Interviewer: What is the target, and where does the binder sit?

Designer: It is MutT, a NUDIX-family 8-oxo-dGTP pyrophosphatase from Alphaproteobacteria. A helical, 79-residue minibinder lies across its strands and the neighbouring loops and helices. All structures and binding effects here are computed predictions, not measurements.

Interviewer: The target sequence is: MAPDTRYGRFDMKKVELGAGAPQETQSQFAALCYRSAGKDGVEILLITSRDTGRWIIPKGWPMKGRNGSETALREAFEEAGVEGKPAATPIGVYSYDKVLDNGALQPCIVSVFPVKVSKLRKKYPEVGQRTRRWFKPKKAAEKVNEEELRALLANFAPA

The starting binder is: MKTKKEKEEEEEKARKEFREMMKEFLKFMLEQYAKGTLSERTIRLLLSFVGEYAKYLGDEELEKYVEEIYEKVEEIKKQ

Computed backbone of the complex, before any changes:
Amino acid sequence: MAPDTRYGRFDMKKVELGAGAPQETQSQFAALCYRSAGKDGVEILLITSRDTGRWIIPKGWPMKGRNGSETALREAFEEAGVEGKPAATPIGVYSYDKVLDNGALQPCIVSVFPVKVSKLRKKYPEVGQRTRRWFKPKKAAEKVNEEELRALLANFAPA
Amino acid sequence: MKTKKEKEEEEEKARKEFREMMKEFLKFMLEQYAKGTLSERTIRLLLSFVGEYAKYLGDEELEKYVEEIYEKVEEIKKQ
């Protein structure tokens, strides 16, 4: 039994800590969506956030009945129209502070799963709400704000 | 044919394998911290999250491992 399969069988949503508490760490799952670009290269898909228009990767909160890699894939579909195959284990993490409605900061830890893209759908839940675009790894890294995410993008190579 | 006891043993094995996979991931993240590619803040947030997860599961071995990683973060800081 592969470790990836067993990791995915535990419902990570049951470990959400003190939902609504501004100082407790919250977990999200993100998709590093990629495609082959020529003989040895890859491109990474970025999207714009709906709030600020800044470049990010698809991400979201845990989903009932889905493990982290399945959640990352579903967010990639909903936010960017991605169909593909996610890696079962994350390649890294980054953190950021989410600003809550009351102005408090919610620290978030984001686990990043590579997703090999097989198709970009033209119709998907958030079409028209975000721009999506392919970038080479170093260019993708220049577009995002979080330093650890920049490193993950700049150094990305599929296994 | 699986008995009730065999199903319980399989679930316990899966939990143990998940624990080992999580320990491997935390070790990898500690290496990224030591290299300077993962910030102190981020590794502490990850450890806090995994520690609370281990408490929720009642997984004392994983709880102890999280504490060991905290100690190693402190050792690296003092260098």
């Amino acid at each position: 039994m592969a470790p990836d399969t067993r990791y995915g069988r535990f419902d990570m949503k049951k470990v959400e800590l003190g939902a609504g508490a501004p100082q407790e760490t919250q977990s999200q799952f993100a998709a590093l969506c990629y495609r082959s670009a020529g003989k040895d290269g890859v491109e990474i898909l970025l999207i714009t956030s709906r709030d600020t228009g800044r470049w990010i990767i698809p991400k979201g909160w845990p989903m009932k009945g889905r493990n982290g890699s399945e959640t990352a894939l579903r967010e990639a579909f909903e936010e960017a129209g991605v169909e593909g195959k996610p890696a079962a284990t994350p390649i890294g993490v980054y953190s950021y502070d989410k600003v809550l409605d009351n102005g408090a900061l919610q620290p978030c830890i984001v686990s990043v799963f590579p997703v090999k893209v097989s198709k970009l759908r033209k119709k998907y839940p958030e079409v028209g709400q975000r721009t999506r675009r392919w970038f080479k790894p170093k260019k993708a890294a220049e577009k995002v704000n979080e330093e650890e995410l920049r490193a993950l993008l700049a150094n990305f190579a599929p296994a | 044919m699986k008995t009730k006891k065999e199903k319980e043993e399989e679930e316990e094995k899966a939990r143990k394998e998940f624990r080992e996979m999580m320990k491997e991931f935390l070790k990898f993240m500690l290496e990224q911290y030591a290299k300077g590619t993962l910030s102190e803040r981020t590794i502490r947030l990850l450890l806090s999250f995994v520690g609370e997860y281990a408490k929720y599961l009642g997984d004392e071995e994983l709880e102890k491992y999280v504490e060991e990683i905290y100690e190693k973060v402190e050792e690296i800081k003092k260098q």

Each variant alters the best binder so far, the parent. Binder S39 hydrogen-bonds to target E148, R41 forms a salt bridge with target D97, and E52 has no steady partner. Would S39→F, R41→A and E52→Q be an upgrade?

Designer: No, more of a wash in the prediction, so the parent stays. The pose shifts and the salt bridge goes. F39 keeps a backbone hydrogen bond while lying against target E147 and E148, and Q52 meets target P22. The new packing may offset the lost polar contacts.

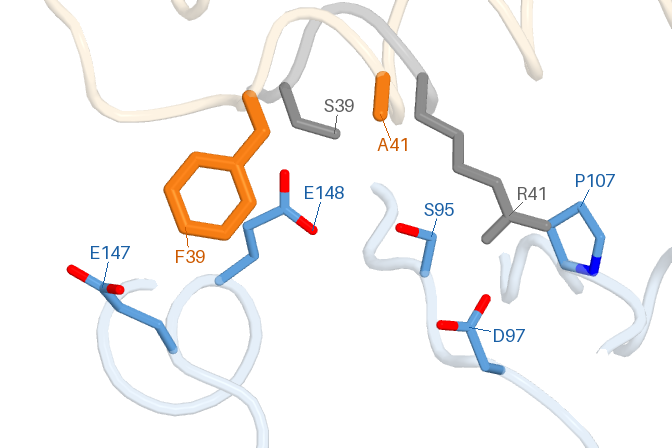
Binder S39→F and R41→A, with old side chains gray and new ones orange, near target D97, E147 and E148 in blue. Each close-up shows one of several predicted models, with close polar atoms joined by dashes; the text goes by what most predictions agree on, which may be fewer bonds.

Interviewer: On the first helix, binder E24 has no steady contact and F25 rests on target P90 and V93. Are E24→I and F25→I tolerated without loss of affinity?

Designer: Yes, and predicted affinity even improves, so both carry forward. I24 covers target P90, while I25 only grazes the surface. The binder shifts, bringing F28 onto target P90 and letting Q32 hydrogen-bond to the backbone of target V93. Isoleucine plausibly suits proline's nonpolar ring better than glutamate does, though neither replacement can be credited alone.

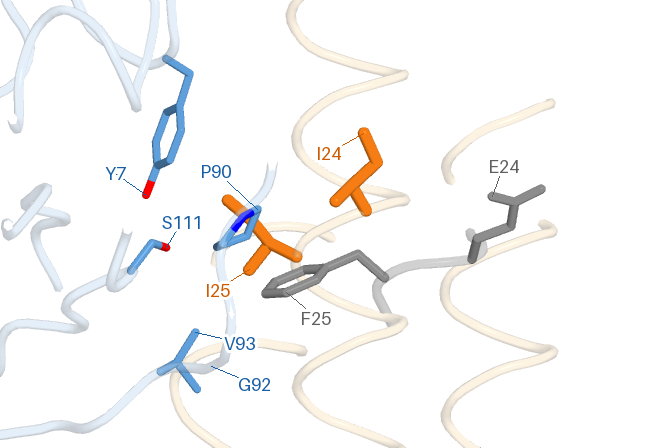
Binder E24→I and F25→I near target Y7, P90 and V93.

Interviewer: On the second helix, binder T42 both packs against and hydrogen-bonds to target S95 and E148. With T42→S, gain, loss or no real change?

Designer: A predicted loss, so threonine stays. Serine keeps the hydrogen bonds, but the packing disappears and the pose shifts. Threonine's extra methyl group probably helps seat the helix.

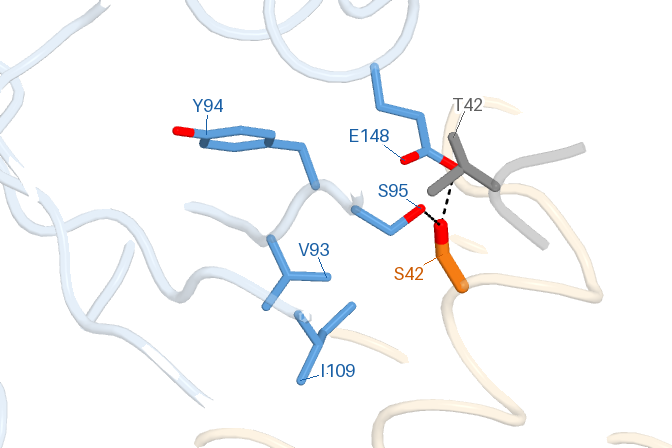
Binder T42→S near target S95 and E148.

Interviewer: Binder E17 forms a salt bridge with target R9, I25 brushes the patch around target P90, and loop residue L38 rests on target V93 and E148. Summarise the consequence of E17→K, I25→R and L38→D.

Designer: Greatly reduced predicted binding, with no reliable pose to inspect. Lysine might repel target R9, and the other two put charges near nonpolar surface, but their effects cannot be separated.

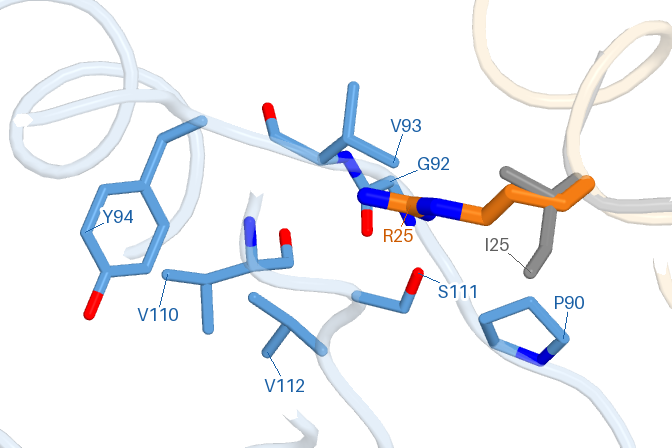
Binder I25→R, laid onto the parent's pose, near target P90, V93 and S111.

Interviewer: Binder F49 lies against target Y7, T25 and S27. Suppose someone swaps in F49→L, with E17→S and R41→A at the salt bridges. An upgrade?

Designer: No, a large predicted downgrade, and the binder's placement becomes uncertain. Giving up both salt bridges and an aromatic ring may be too much at once.

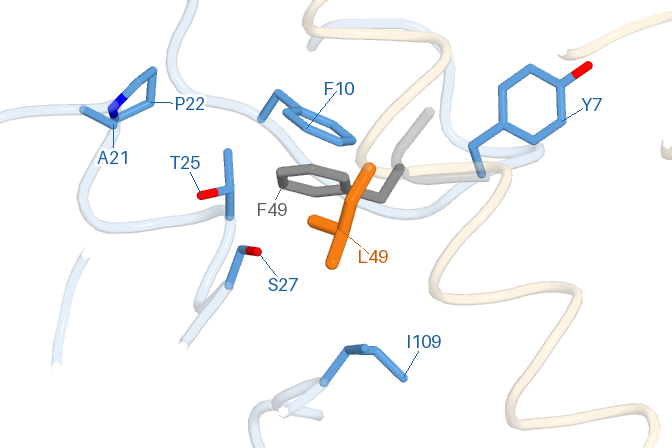
Binder F49→L near target Y7, T25 and S27.

Interviewer: Binder S48 has no steady contact, while E17 pairs with target R9 and L38 touches target V93. Are E17→R, L38→Y and S48→R tolerated?

Designer: No, predicted affinity falls sharply, and no dependable pose emerges. Repulsion from target R9 or crowding at the binder's loop could be responsible.

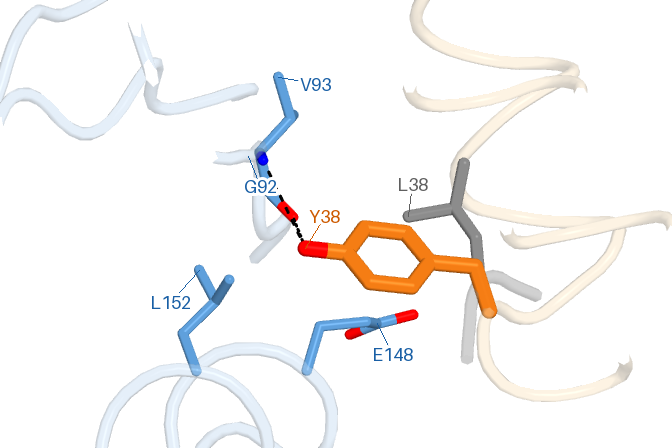
Binder L38→Y near target V93, E148 and L152.

Interviewer: Say we engineer in E17→Y and F49→E, replacing the partner of target R9 and the ring over target T25 and S27. Gain, loss or no real change?

Designer: A large predicted loss, again without a trustworthy pose, so the parent stands. Glutamate is probably a poor substitute for the ring. However, all four variants lacking a pose replace E17, so losing its salt bridge may be a shared cause.

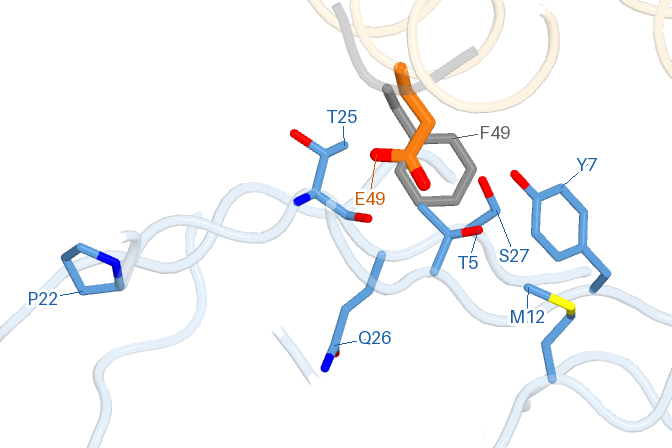
Binder F49→E near target Y7, T25 and S27.

Interviewer: Binder F28, on the first helix, touches target P90 and I91. What is the binding consequence of F28→V?

Designer: Greatly enhanced binding in the prediction, making this the new parent. V28 sits against target I91 and G92, while binder R15 and M22 lose contact with target F10 and Y7, respectively. This replacement comes alone, so it earns the credit. A compact side chain probably fits more easily between the helix and this strand.

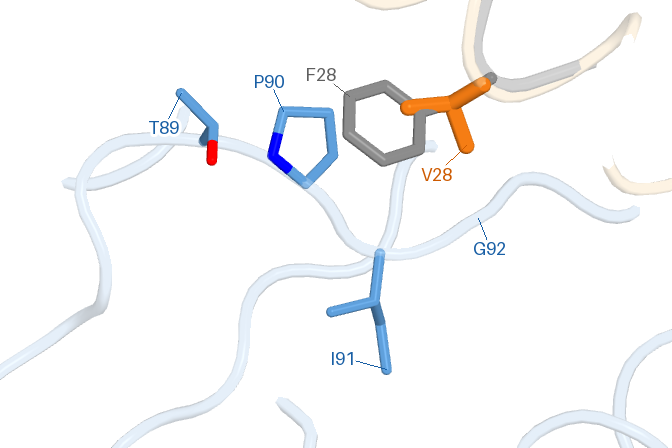
Binder F28→V near target P90, I91 and G92.

Interviewer: Binder M21 touches target F113, F49 now touches target M12, T25 and S27, and I69, on the third helix, has no steady contact. Would M21→E, F49→Y and I69→M be an upgrade?

Designer: Yes, a predicted upgrade, and all three carry forward. E21 hydrogen-bonds to target Y7 and the backbone of target G68. Y49 keeps a ring against target T25 and S27, and M69 stays off the interface. The new hydrogen bonds are a plausible reason, though no replacement is isolated.

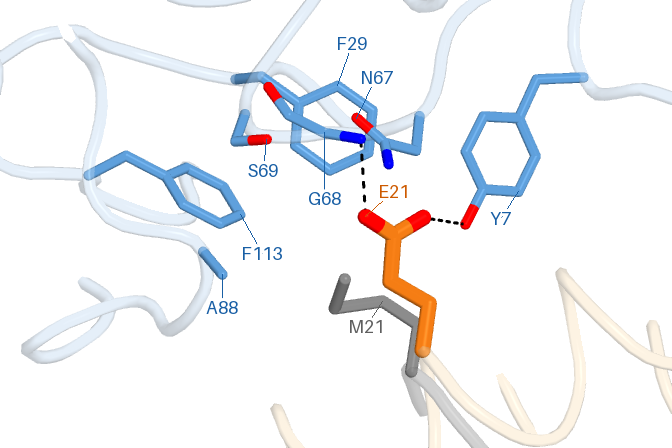
Binder M21→E near target Y7, G68 and F113.

Interviewer: Binder A14, on the first helix, just skims target R6. Is A14→E tolerated?

Designer: Yes, with predicted affinity about unchanged, and the parent stays. E14 finds no steady partner, so a nearby arginine does not guarantee a salt bridge.

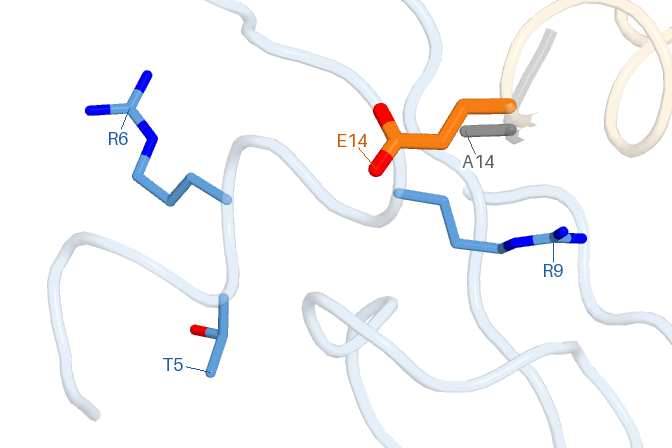
Binder A14→E near target R6 and R9.

Interviewer: Binder I24 covers target P90, and Y49 covers target T25 and S27. With I24→F and Y49→K, gain, loss or no real change?

Designer: A predicted loss, so neither is kept. F24 touches target T89 and P90, while K49 forms a salt bridge with target E24 and a hydrogen bond to the backbone of target T25. But binder E52 also ends up near target E24. That repulsion and the missing ring at position 49 may outweigh the new contacts.

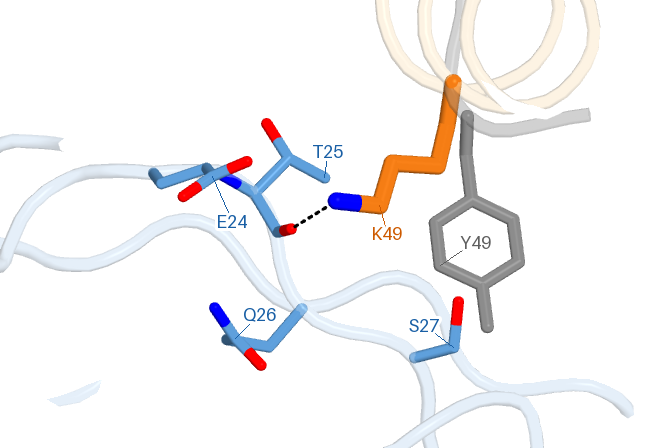
Binder Y49→K near target E24, T25 and S27.

Interviewer: Binder E11, early in the first helix, has no steady target contact. Summarise the effect of E11→P.

Designer: Essentially unaltered predicted binding, so it is not adopted. P11 makes no steady contact either. Proline tends to disrupt helices, but may matter little this far from the main interface.

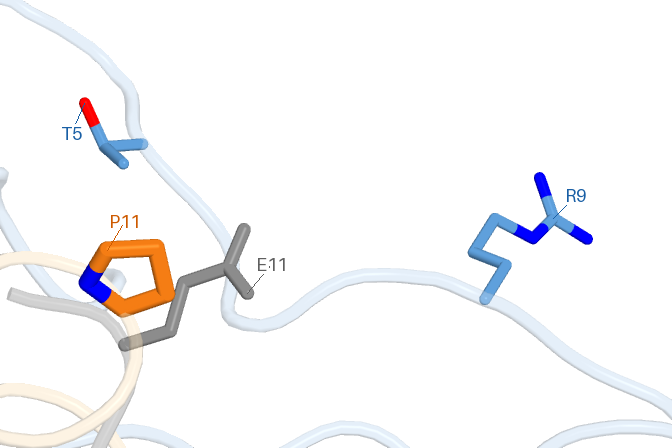
Binder E11→P near target T5 and R9.

Interviewer: Binder K27 and E67, on the first and third helices, also lack target partners. Would K27→R and E67→Y be an upgrade?

Designer: No, a predicted wash, and the parent remains. Neither new side chain engages the target. Binder Y53 gains a hydrogen bond to the backbone of target Y7, without evident benefit.

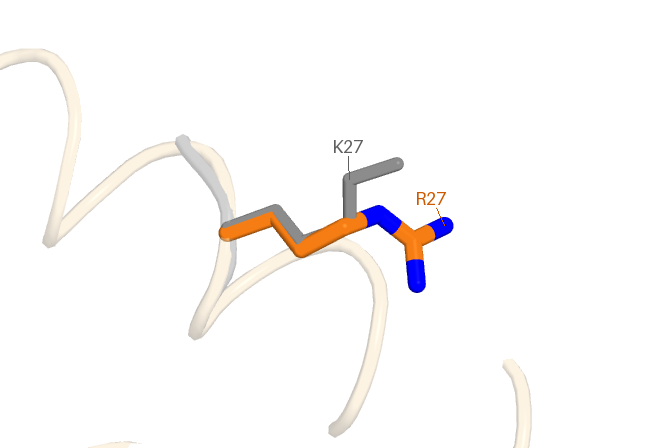
Binder K27→R, with no target residue close enough to draw.

Interviewer: Binder M22 now has no steady contact, L38 touches target V93 and E148, and L46, on the second helix, touches target V93 and I109. Are M22→L, L38→F and L46→F tolerated?

Designer: No, much of the predicted affinity is lost. L22 stays unengaged and F38 keeps the same neighbours, but F46 loses target V93. Despite some gains elsewhere, binder Q32, T37 and T42 lose packing against target V93, A151 and E148, respectively. The bulkier rings may wedge this region apart.

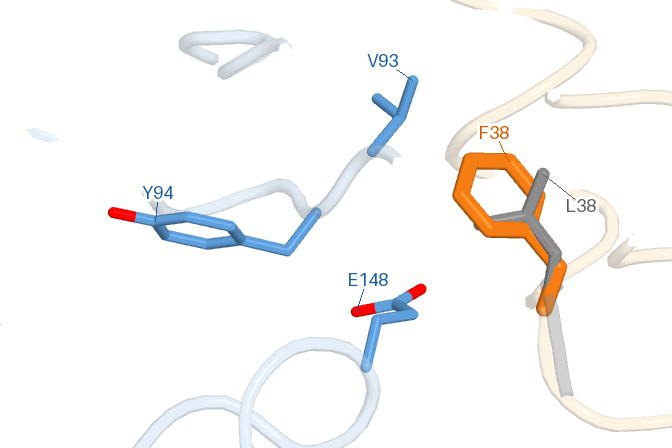
Binder L38→F near target V93, Y94 and E148.

Interviewer: Binder K4 and Y33, at opposite ends of the first helix, have no steady target contacts. With K4→P and Y33→F, gain, loss or no real change?

Designer: No real change is predicted, probably because both positions stay off the interface. The parent is kept.

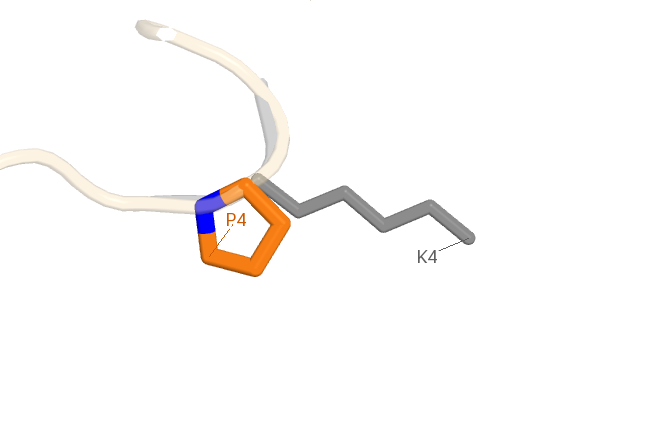
Binder K4→P, with no target residue near enough to show.

Interviewer: Binder E21 hydrogen-bonds to target Y7 and G68, and Y49 lies on target T25 and S27. Summarise the consequence of E21→K and Y49→N.

Designer: Reduced predicted binding, so neither carries forward. K21 forms a salt bridge with target E16 and N49 hydrogen-bonds to target S27, but the pose shifts. Binder I24 leaves target P90, and Q32 loses its packing against target V93. The new contacts apparently cannot repay the lost hydrogen bonds and packing.

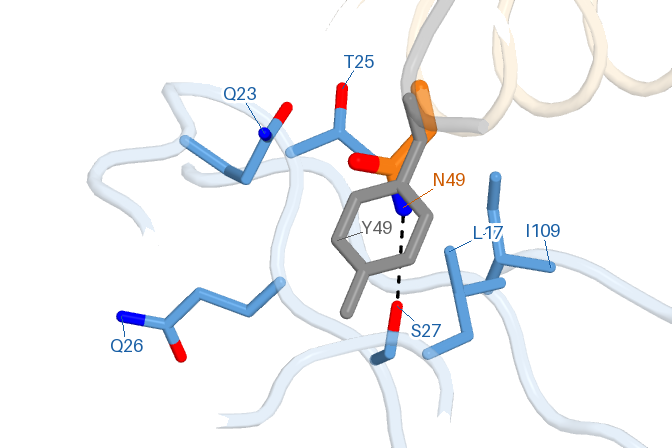
Binder Y49→N near target T25, S27 and I109.

Interviewer: Which design is best overall?

Designer: The one combining M21→E, E24→I, F25→I, F28→V, F49→Y and I69→M. It is predicted to bind far better than the start, with a confidently modelled interface. Its sequence is: MKTKKEKEEEEEKARKEFREEMKIILKVMLEQYAKGTLSERTIRLLLSYVGEYAKYLGDEELEKYVEEMYEKVEEIKKQ

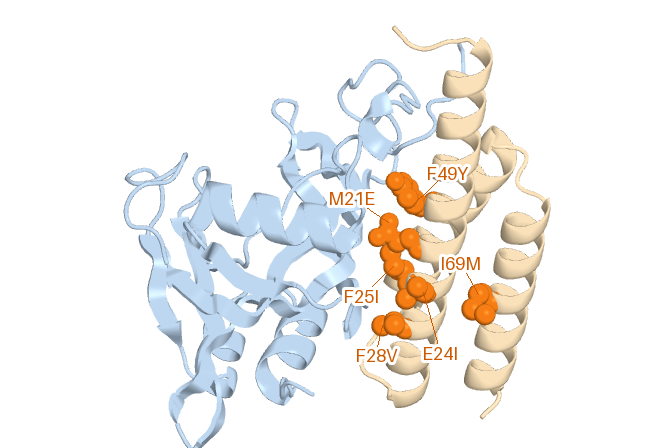
The whole final complex, with the target pale blue, the binder pale orange and side chains that differ from the start as orange spheres.

Interviewer: So what does this target want from a binder?

Designer: Along the first helix, the predictions favor compact nonpolar side chains facing target P90 to G92, most clearly valine at 28, supported by the isoleucine pair at 24 and 25. Hydrogen bonds flank that patch, from binder E21 to target Y7 and G68, and from binder Q32 to the backbone of target V93.

In the loop and second helix, they favor leucines at 38 and 46 against target V93, threonine at 42 against target S95 and E148, and an aromatic ring at 49 over target T25 and S27. Binder S39 and R41 add polar contacts with target E148 and D97, though they appear replaceable in at least one combination.

The predictions argue directly against phenylalanine at 28 and serine at 42. Less certainly, because the replacements come in groups, they discourage replacing E17, putting lysine at 21, adding charge at 25 or 38, enlarging 38 and 46, or trading the ring at 49 for a polar contact. Replacements confined to positions off the interface bring little predicted benefit.